The target is L-rhamnose mutarotase from Microbacteriaceae.

Target sequence: MGTGGQRVCFQVRVRPELLDEYRRAHEAVWPAMLREIEASGRRNYTLFLAEDGLLIGYYEADSPEASARYLAESAVAAEWEAAMGRFFLSVDGRADQDAPHLNEVFNLADQLATSSPTTAEHSAHIVGISAT

Starting minibinder sequence: SYAGLTPKEREEELADLYERLGIFEDYLGMLQAGLAELQEQLAAVPPGSPEAAELEERIARVQRYIAVIQKHIREVQAAIAEVKA

The predicted pose of the binder on its target:
């Protein structure tokens, strides 16, 4: 299966005093919300939370724009985002719509896909580069 | 339809609906306050500037969120009325 989707990464700040509550809220996300995320076309949707409240979100989708529109119109997503809204700093109203995105700077599979058979021969060269 | 609920099931459904309503109403208040702040910022920048265009886009998004939540509030209120009937 080719890589027909796009990789998306976004960030937002969780209020530091609410980190434990935020974690608890995600231990068993509403089944209806899980189904809405899947229906929106998001794959590998994963949230990472740092101890200082930085939240990094990652997902893959064929069309991130279509996915965002789907969730923007979903009653279940609106209710979930309303319940989550108090956790976040500096978003206009919905983290799933307004969180700043990060630019991708590297993907292993993409670079492997552009590699020739001679790149496999460069593996010995790579080992020499890491001799620190 | 809420017809056919036992008295206990009706009580539980009403409690659930009122909780959802409270969540939506609190969130609407947050959105309305944020909208007012954006509108104040827009008034403080030159009309037609890049800054104004960005604020106008943000305002439009928040207005859409408000419209969506207001629709859900009306739906929950209608459900509450139906369960009580």
């Amino acid at each position: 299966m080719g890589t027909g989707g796009q990789r998306v990464c976004f960030q937002v700040r969780v209020r530091p005093e609410l980190l434990d509550e935020y974690r608890r809220a995600h231990e068993a996300v509403w089944p209806a919300m899980l189904r809405e995320i899947e229906a929106s076309g998001r794959r590998n949707y994963t949230l990472f939370l740092a101890e200082d409240g930085l939240l990094i979100g990652y997902y893959e989708a064929d069309s991130p724009e279509a996915s965002a529109r789907y969730l923007a119109e979903s009653a279940v997503a609106a209710e979930w985002e309303a319940a989550m809204g108090r956790f976040f700093l500096s978003v206009d109203g919905r983290a799933d719509q307004d969180a700043p995105h990060l630019n991708e700077v590297f993907n292993l599979a993409d670079q492997l896909a552009t590699s020739s058979p001679t790149t496999a021969e460069h593996s010995a060269h790579i080992v020499g580069i890491s001799a620190t | 339809s809420y017809a056919g609920l036992t008295p206990k099931e009706r009580e539980e459904e009403l409690a659930d609906l009122y909780e959802r309503l409270g969540i939506f109403e609190d969130y609407l208040g947050m959105l309305q306050a944020g909208l007012a702040e954006l509108q104040e910022q827009l008034a403080a920048v030159p009309p037609g500037s890049p800054e104004a265009a960005e604020l106008e886009e943000r305002i439009a998004r928040v207005q859409r969120y408000i419209a969506v939540i207001q629709k859900h509030i009306r739906e929950v209120q209608a459900a509450i009325a139906e369960v009580k009937a």

All structures and effects on binding described here are computed predictions, and none has been measured in a laboratory.

Tyrosine in place of Arg58, on helix 2, is predicted to render the binder far less sticky toward the target. Arg58 forms a salt bridge with target Asp92, in a loop, and the variant has no reliable bound pose. A neutral aromatic ring cannot replace that charge pairing, which may explain the loss. The starting design remains the parent sequence.

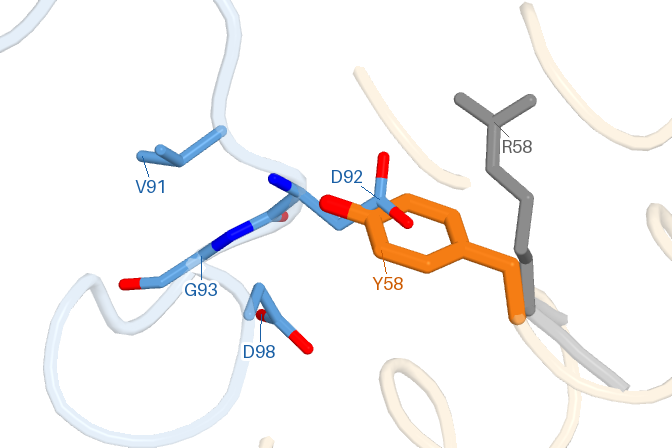
Tyrosine (orange) in place of Arg58 (gray), overlaid on the parent pose near target Val91, Asp92 and Asp98 (blue). The close-ups each come from a single predicted structure, whose polar contacts are dashed; a bond that most other predictions lack is treated as absent in the text.

Glycine in place of Ile23, asparagine in place of Tyr27 and methionine in place of Tyr65 are together likely to be very detrimental to binding. In the parent sequence, Ile23 rests against target Ala83, Tyr27 lies on target Ala82 and hydrogen-bonds to the Gly93 backbone, and Tyr65 hydrogen-bonds to target Asp98. The variant cannot be placed with confidence. Lost packing surface and a helix loosened by glycine are plausible causes, but the mutations cannot be judged separately.

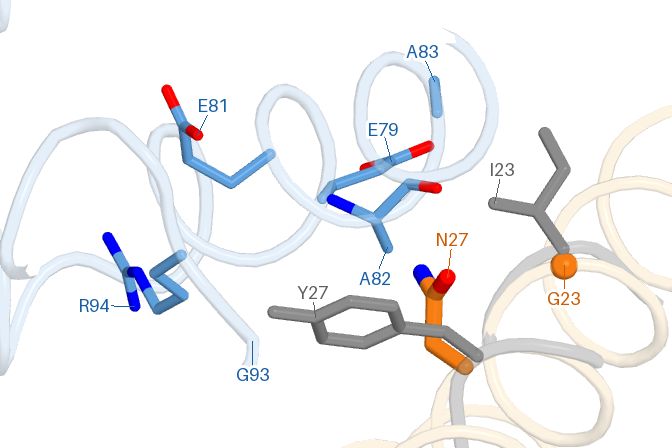
Asparagine in place of Tyr27 and glycine in place of Ile23, overlaid on the parent pose near target Ala82, Ala83 and Gly93.

Threonine in place of Ile23, on its own, weakens the predicted interaction. Isoleucine on helix 1 covers the methyl group of target Ala83, whereas the threonine variant docks uncertainly. A smaller, more polar side chain probably suits this nonpolar patch less well, and Ile23 stays.

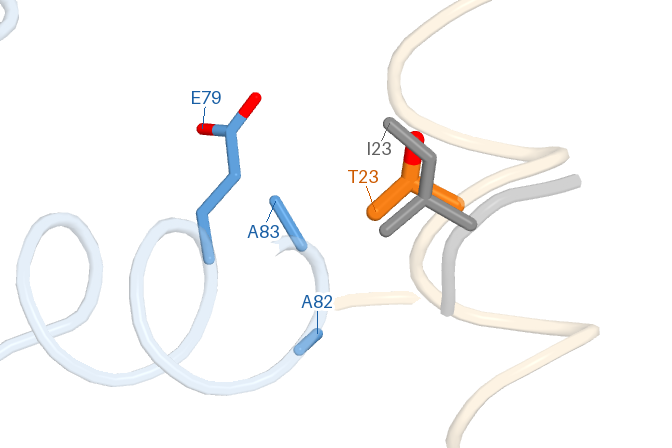
Threonine in place of Ile23, with target Glu79, Ala82 and Ala83.

The computed outcome for glutamate in place of Arg20, isoleucine in place of Leu31 and leucine in place of Val62 is a large loss of binding. Arg20 originally pairs with target Glu79, Val62 sits against target Asp92, and Leu31 only grazes that loop. No dependable pose emerges for the variant. Repulsion between the new glutamate and target Glu79 is a reasonable suspect, although this design does not isolate it.

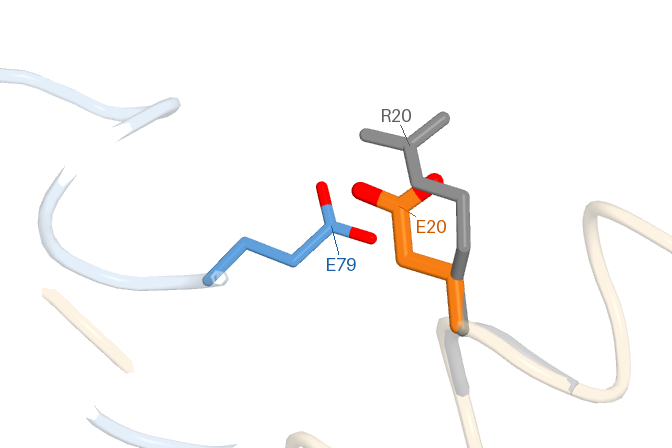
Glutamate in place of Arg20, overlaid on the parent pose beside target Glu79.

The design with glutamine in place of Arg61 is expected to bind far less tightly than the parent sequence. Arg61 reaches from helix 2 to form salt bridges with target Asp92 and Asp98. Glutamine is uncharged and leaves the docking unresolved, suggesting that the starting interface depends on positive charge beside these acidic loop residues.

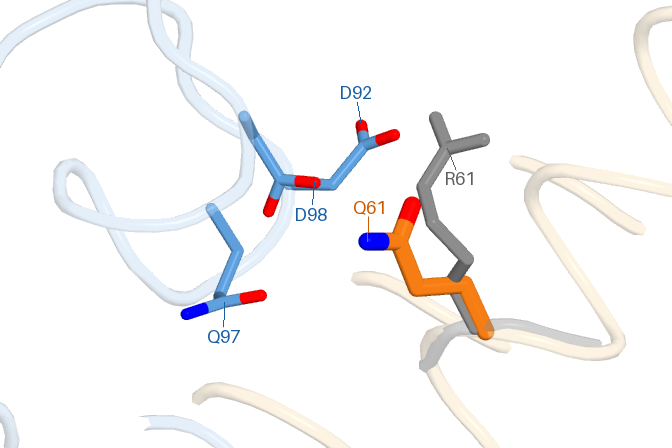
Glutamine in place of Arg61, overlaid on the parent pose near target Asp92, Gln97 and Asp98.

Glutamine in place of Tyr27, glutamate in place of Tyr65 and methionine in place of Val68 make the modelled binder much less sticky. The tyrosines both lie against target Gly93, while Val68 scarcely reaches target Ala78. The new contacts cannot be assigned reliably. Removing the rings and putting a carboxylate near target Asp98 could each contribute, and the parent sequence is kept.

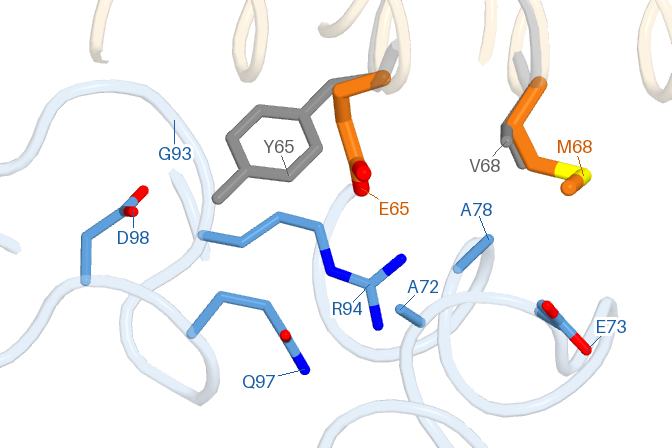
Glutamate in place of Tyr65 and methionine in place of Val68, overlaid on the parent pose near target Ala78, Arg94 and Asp98.

Leucine in place of Met30, on helix 1, is likely neutral for binding. Methionine only brushes target Gly85, whereas leucine settles against target Arg86. Elsewhere, binder Arg61 gains a hydrogen bond to the target Asp92 backbone but loses its salt bridge with Asp98, and binder Tyr27 loses its bond to target Gly93. These changes appear to cancel, and the mutation is not carried forward.

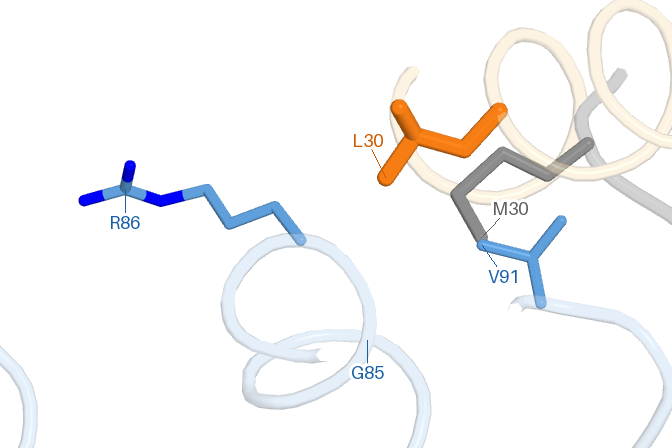
Leucine in place of Met30, with target Gly85, Arg86 and Val91.

Leucine in place of Phe24, arginine in place of Tyr65 and tyrosine in place of Val68 greatly strengthen the predicted interaction. Leu24 keeps the contact with target Glu79 but gives up Ala82. Arg65 trades the tyrosine's hydrogen bond to target Asp98 for a salt bridge with target Glu81, despite lying near the like charge of target Arg94. Where valine hardly met the target, Tyr68 presses against its Ala72 and Ala78 and hydrogen-bonds to its backbone at Leu71, Ala72, Ser74 and Ala78.

Binder Tyr27 also moves its hydrogen bond from target Gly93 to Glu81, and binder Arg61 loses its salt bridge with target Asp98. The gain plausibly reflects a fuller grip on the target's helical surface, though no single mutation can take the credit. This design becomes the parent sequence.

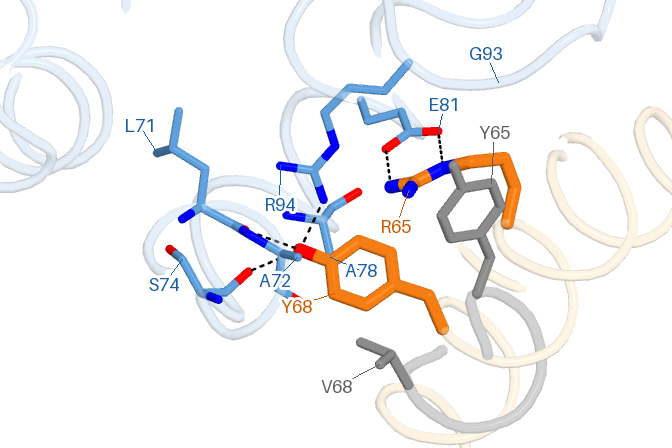
Arginine in place of Tyr65 and tyrosine in place of Val68, with target Ala72, Ala78, Glu81 and Arg94.

For valine in place of His72, the predicted outcome against the new parent sequence is a large gain. Histidine on helix 2 contacts target Ala75 and Ala78, and valine retains only Ala75. Nearby, binder Arg65 and Tyr68 acquire hydrogen bonds to the target backbone at Ala72 and Glu73, respectively, although some contacts with target Glu79, Val91 and Asp92 lapse. The compact side chain may let its neighbours seat better. Val72 joins the parent sequence.

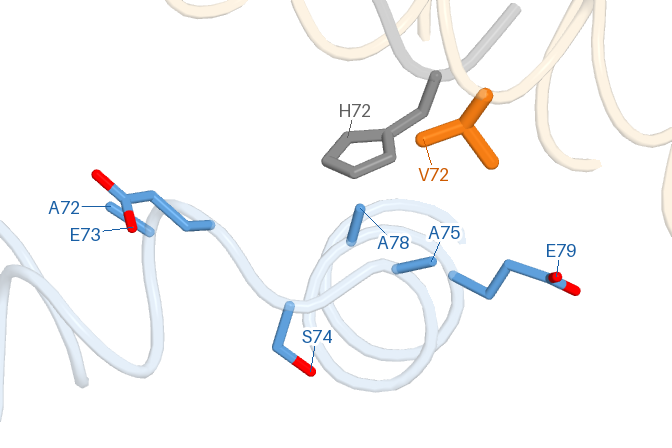
Valine in place of His72, with target Glu73, Ala75 and Ala78.

The design with tryptophan in place of Leu24, asparagine in place of Tyr27 and histidine in place of Arg58 is predicted to bind far less tightly. The original residues engage target Glu79, Glu81 and Asp92, respectively, and the variant yields no trustworthy complex. Crowding by tryptophan, the short reach of asparagine and the largely neutral state of histidine are all possible causes.

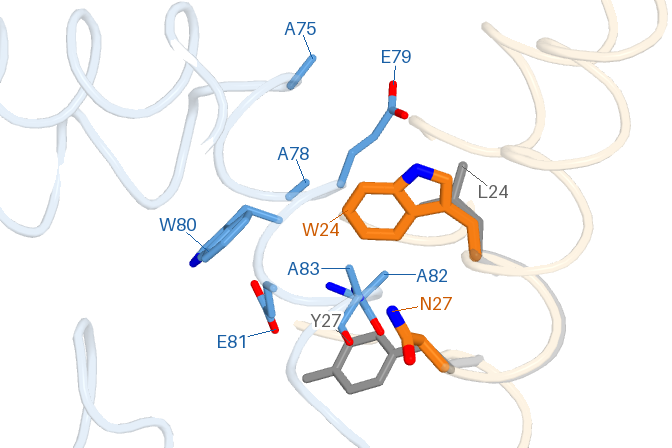
Asparagine in place of Tyr27 and tryptophan in place of Leu24, overlaid on the parent pose near target Glu79, Glu81 and Ala82.

Asparagine in place of Tyr27, alone, renders the binder far less sticky in the prediction. Tyrosine spreads across target Glu81, Ala82 and Gly85 while hydrogen-bonding to Glu81, and without it the binder's placement is uncertain. Asparagine can form hydrogen bonds but presumably lacks the necessary length and flat surface. This mutation could by itself account for the preceding loss.

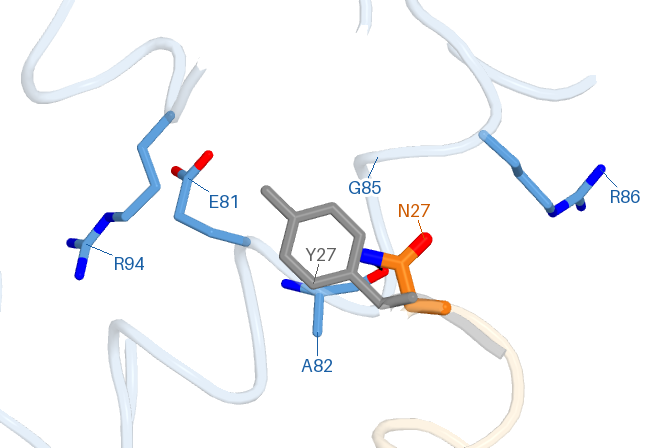
Asparagine in place of Tyr27, with target Glu81, Ala82 and Gly85.

Threonine in place of Ile23, glutamine in place of Met30 and methionine in place of Glu75 are likely detrimental relative to the parent sequence. Thr23 still meets target Ala82 and Ala83, Gln30 exchanges packing against target Gly85 and Arg86 for a hydrogen bond to Arg94, and binder position 75 remains peripheral. Binder Val62 loses touch with target Asp92, and binder Arg65 loses its backbone hydrogen bond. Threonine's earlier cost makes it a candidate here, without clearing the other mutations.

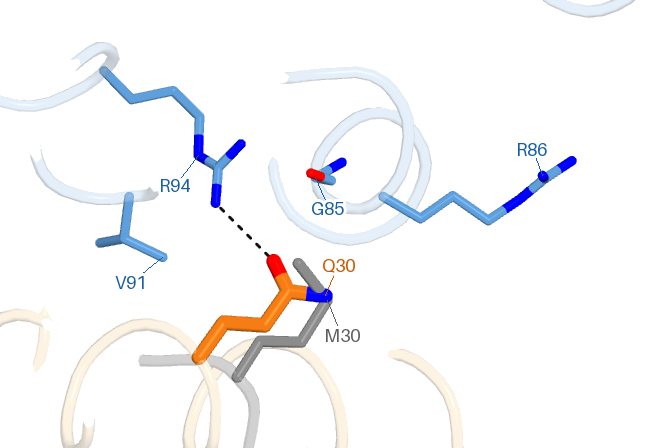
Glutamine in place of Met30, with target Gly85, Arg86 and Arg94.

The computed binding outcome for asparagine in place of Arg61 is a wash. Arginine forms a salt bridge with target Asp92 and leans on Asp98, while asparagine makes no persistent contact. Since glutamine here is very costly in the starting design, the remodelled interface may depend less on this charge, although the two substitutions are not identical. The parent sequence keeps Arg61.

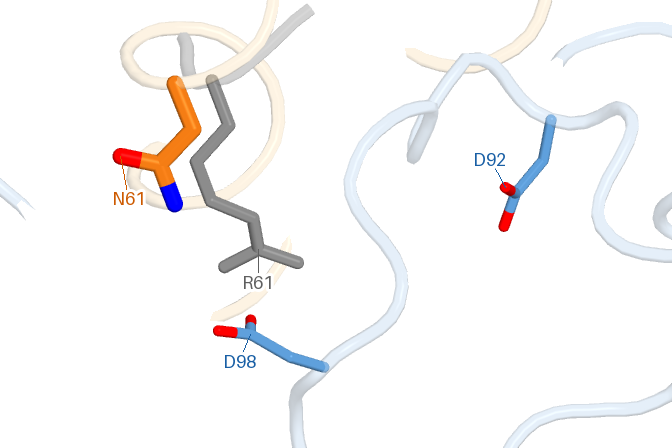
Asparagine in place of Arg61, with target Asp92 and Asp98.

With arginine in place of Tyr27, the binder is expected to hold the target much less tightly. Arginine might in principle pair with target Glu81, the tyrosine's hydrogen-bond partner, yet no convincing pose results. Taken with the asparagine result, this suggests that the ring's fit over target Ala82 and Gly85 matters in a way that polarity or charge cannot replace.

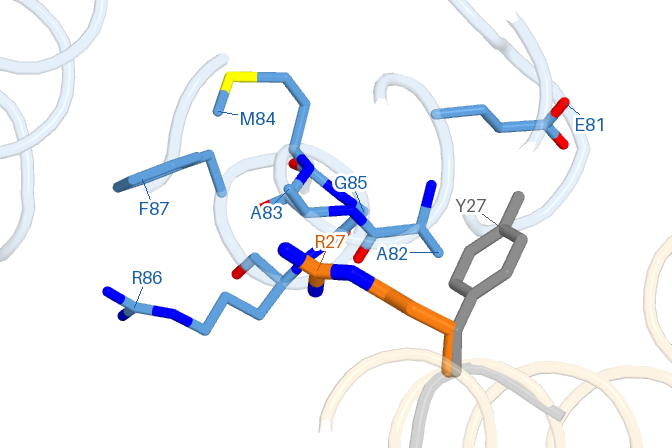
Arginine in place of Tyr27, overlaid on the parent pose near target Glu81, Ala82, Gly85 and Arg86.

Threonine in place of Leu24, asparagine in place of Val62 and glutamine in place of Tyr68 leave the modelled binder far less sticky. Thr24 and Asn62 largely withdraw from target Glu79 and Asp92, although Gln68 still hydrogen-bonds to the target backbone. The binder shifts, with its Tyr27 returning from target Glu81 to Gly93 and its Arg65 pairing with target Asp98. Reduced nonpolar packing may allow this slippage, but the individual contributions are unknown.

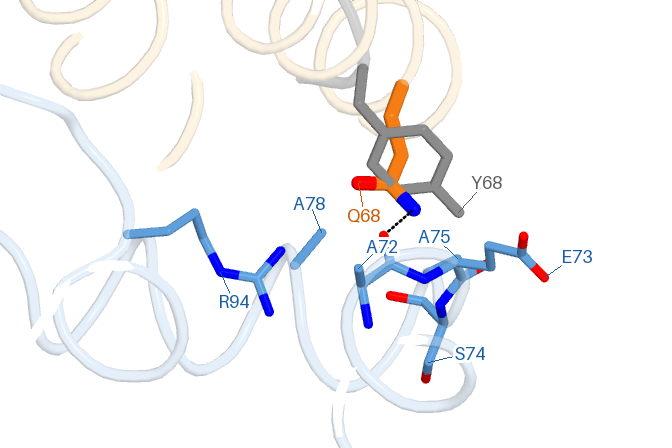
Glutamine in place of Tyr68, with target Ala72, Glu73 and Ala78.

Tryptophan in place of Val72 is likely to be highly detrimental to binding. Valine touches only target Ala75, whereas the indole also covers Glu73, Ser74 and Ala78. However, binder Arg65 and Tyr68 lose the backbone hydrogen bonds that appeared with valine. As with histidine, bulk here seems to interfere with the neighbours, so broader local contact does not mean a better interface.

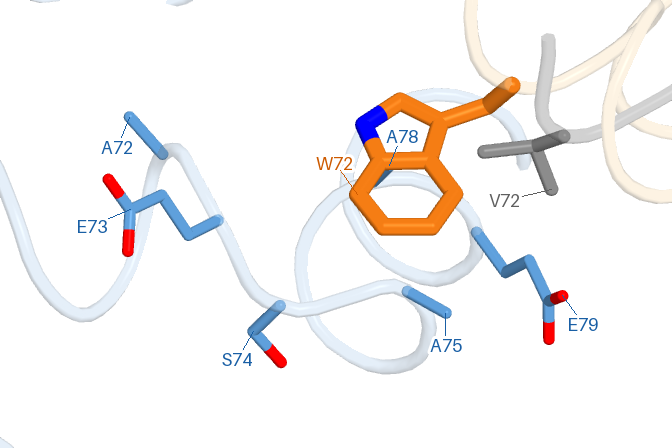
Tryptophan in place of Val72, with target Glu73, Ser74, Ala75 and Ala78.

Asparagine in place of Tyr68 leaves the predicted interaction about as strong as before. The tyrosine's packing and its hydrogen bonds to the target backbone at Glu73 and Ala75 give way to a backbone bond at target Ala72. Binder Arg65 moves its own backbone bond from target Ala72 to Val91. The ring thus appears dispensable when other contacts compensate, but with no gain Tyr68 is retained.

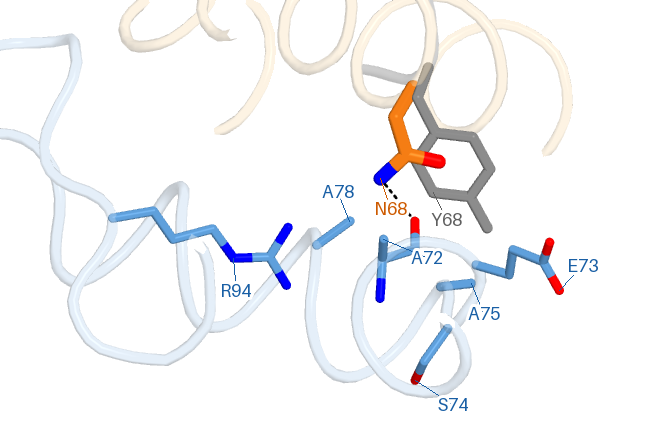
Asparagine in place of Tyr68, with target Ala72, Glu73, Ala75 and Ala78.

For tyrosine in place of Met30, phenylalanine in place of Arg65 and asparagine in place of Val76, the predicted result is a large loss. Met30 lies against target Gly85 and Arg86, Arg65 pairs with target Glu81, and Val76 only skims target Glu79. The variant's bound arrangement is unresolved. Loss of the salt bridge or crowding at binder position 30 could be responsible, and the mutations are not kept.

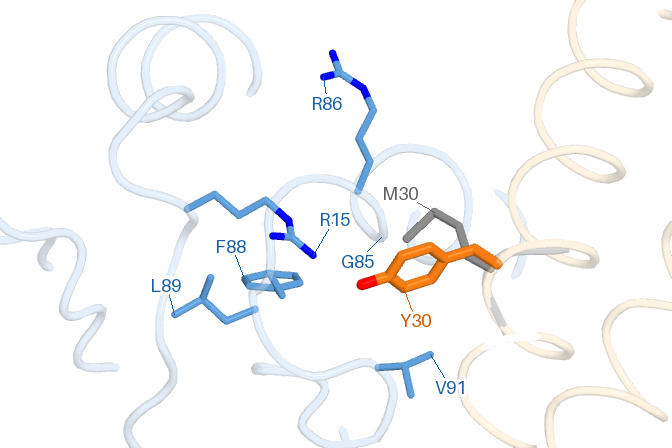
Tyrosine in place of Met30, overlaid on the parent pose near target Gly85, Arg86 and Val91.

The best design overall has leucine in place of Phe24, arginine in place of Tyr65, tyrosine in place of Val68 and valine in place of His72. Its interface is confidently modelled, and it is predicted to bind far better than the starting design.

Final sequence: SYAGLTPKEREEELADLYERLGILEDYLGMLQAGLAELQEQLAAVPPGSPEAAELEERIARVQRRIAYIQKVIREVQAAIAEVKA

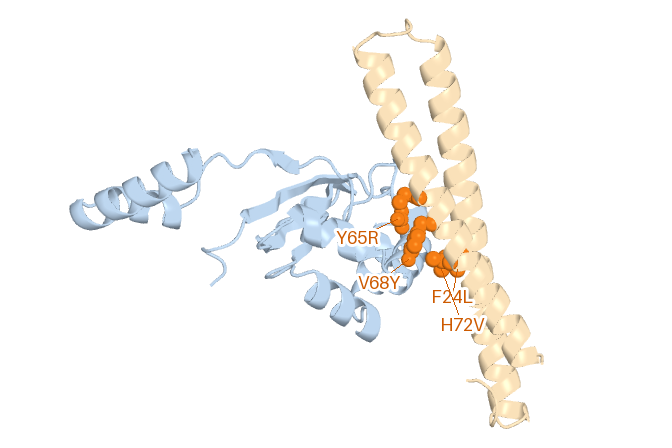
The final complex, with the target in pale blue, the binder in pale orange and side chains that differ from the start as orange spheres.

The predictions favor a binder that covers the target's alanine-rich helical surface and offers positive charge to the surrounding carboxylates. On helix 1, the clearest preferences are tyrosine at 27, spanning target Glu81, Ala82 and Gly85, and nonpolar isoleucine at 23, against target Ala82 and Ala83. On helix 2, they favor compact valine at 72, facing target Ala75, and, as tested in the starting design, arginine at 58 for target Asp92. Binder Arg20 and Arg65 pair with target Glu79 and Glu81, and binder Leu24, Met30 and Val62 add packing, though support for these comes mainly from combined mutations. In the final interface, binder positions 61 and 68 each tolerate asparagine. The predictions disfavor bulk at 72, asparagine or arginine at 27, threonine at 23 and, more tentatively, acidic side chains facing the target's own.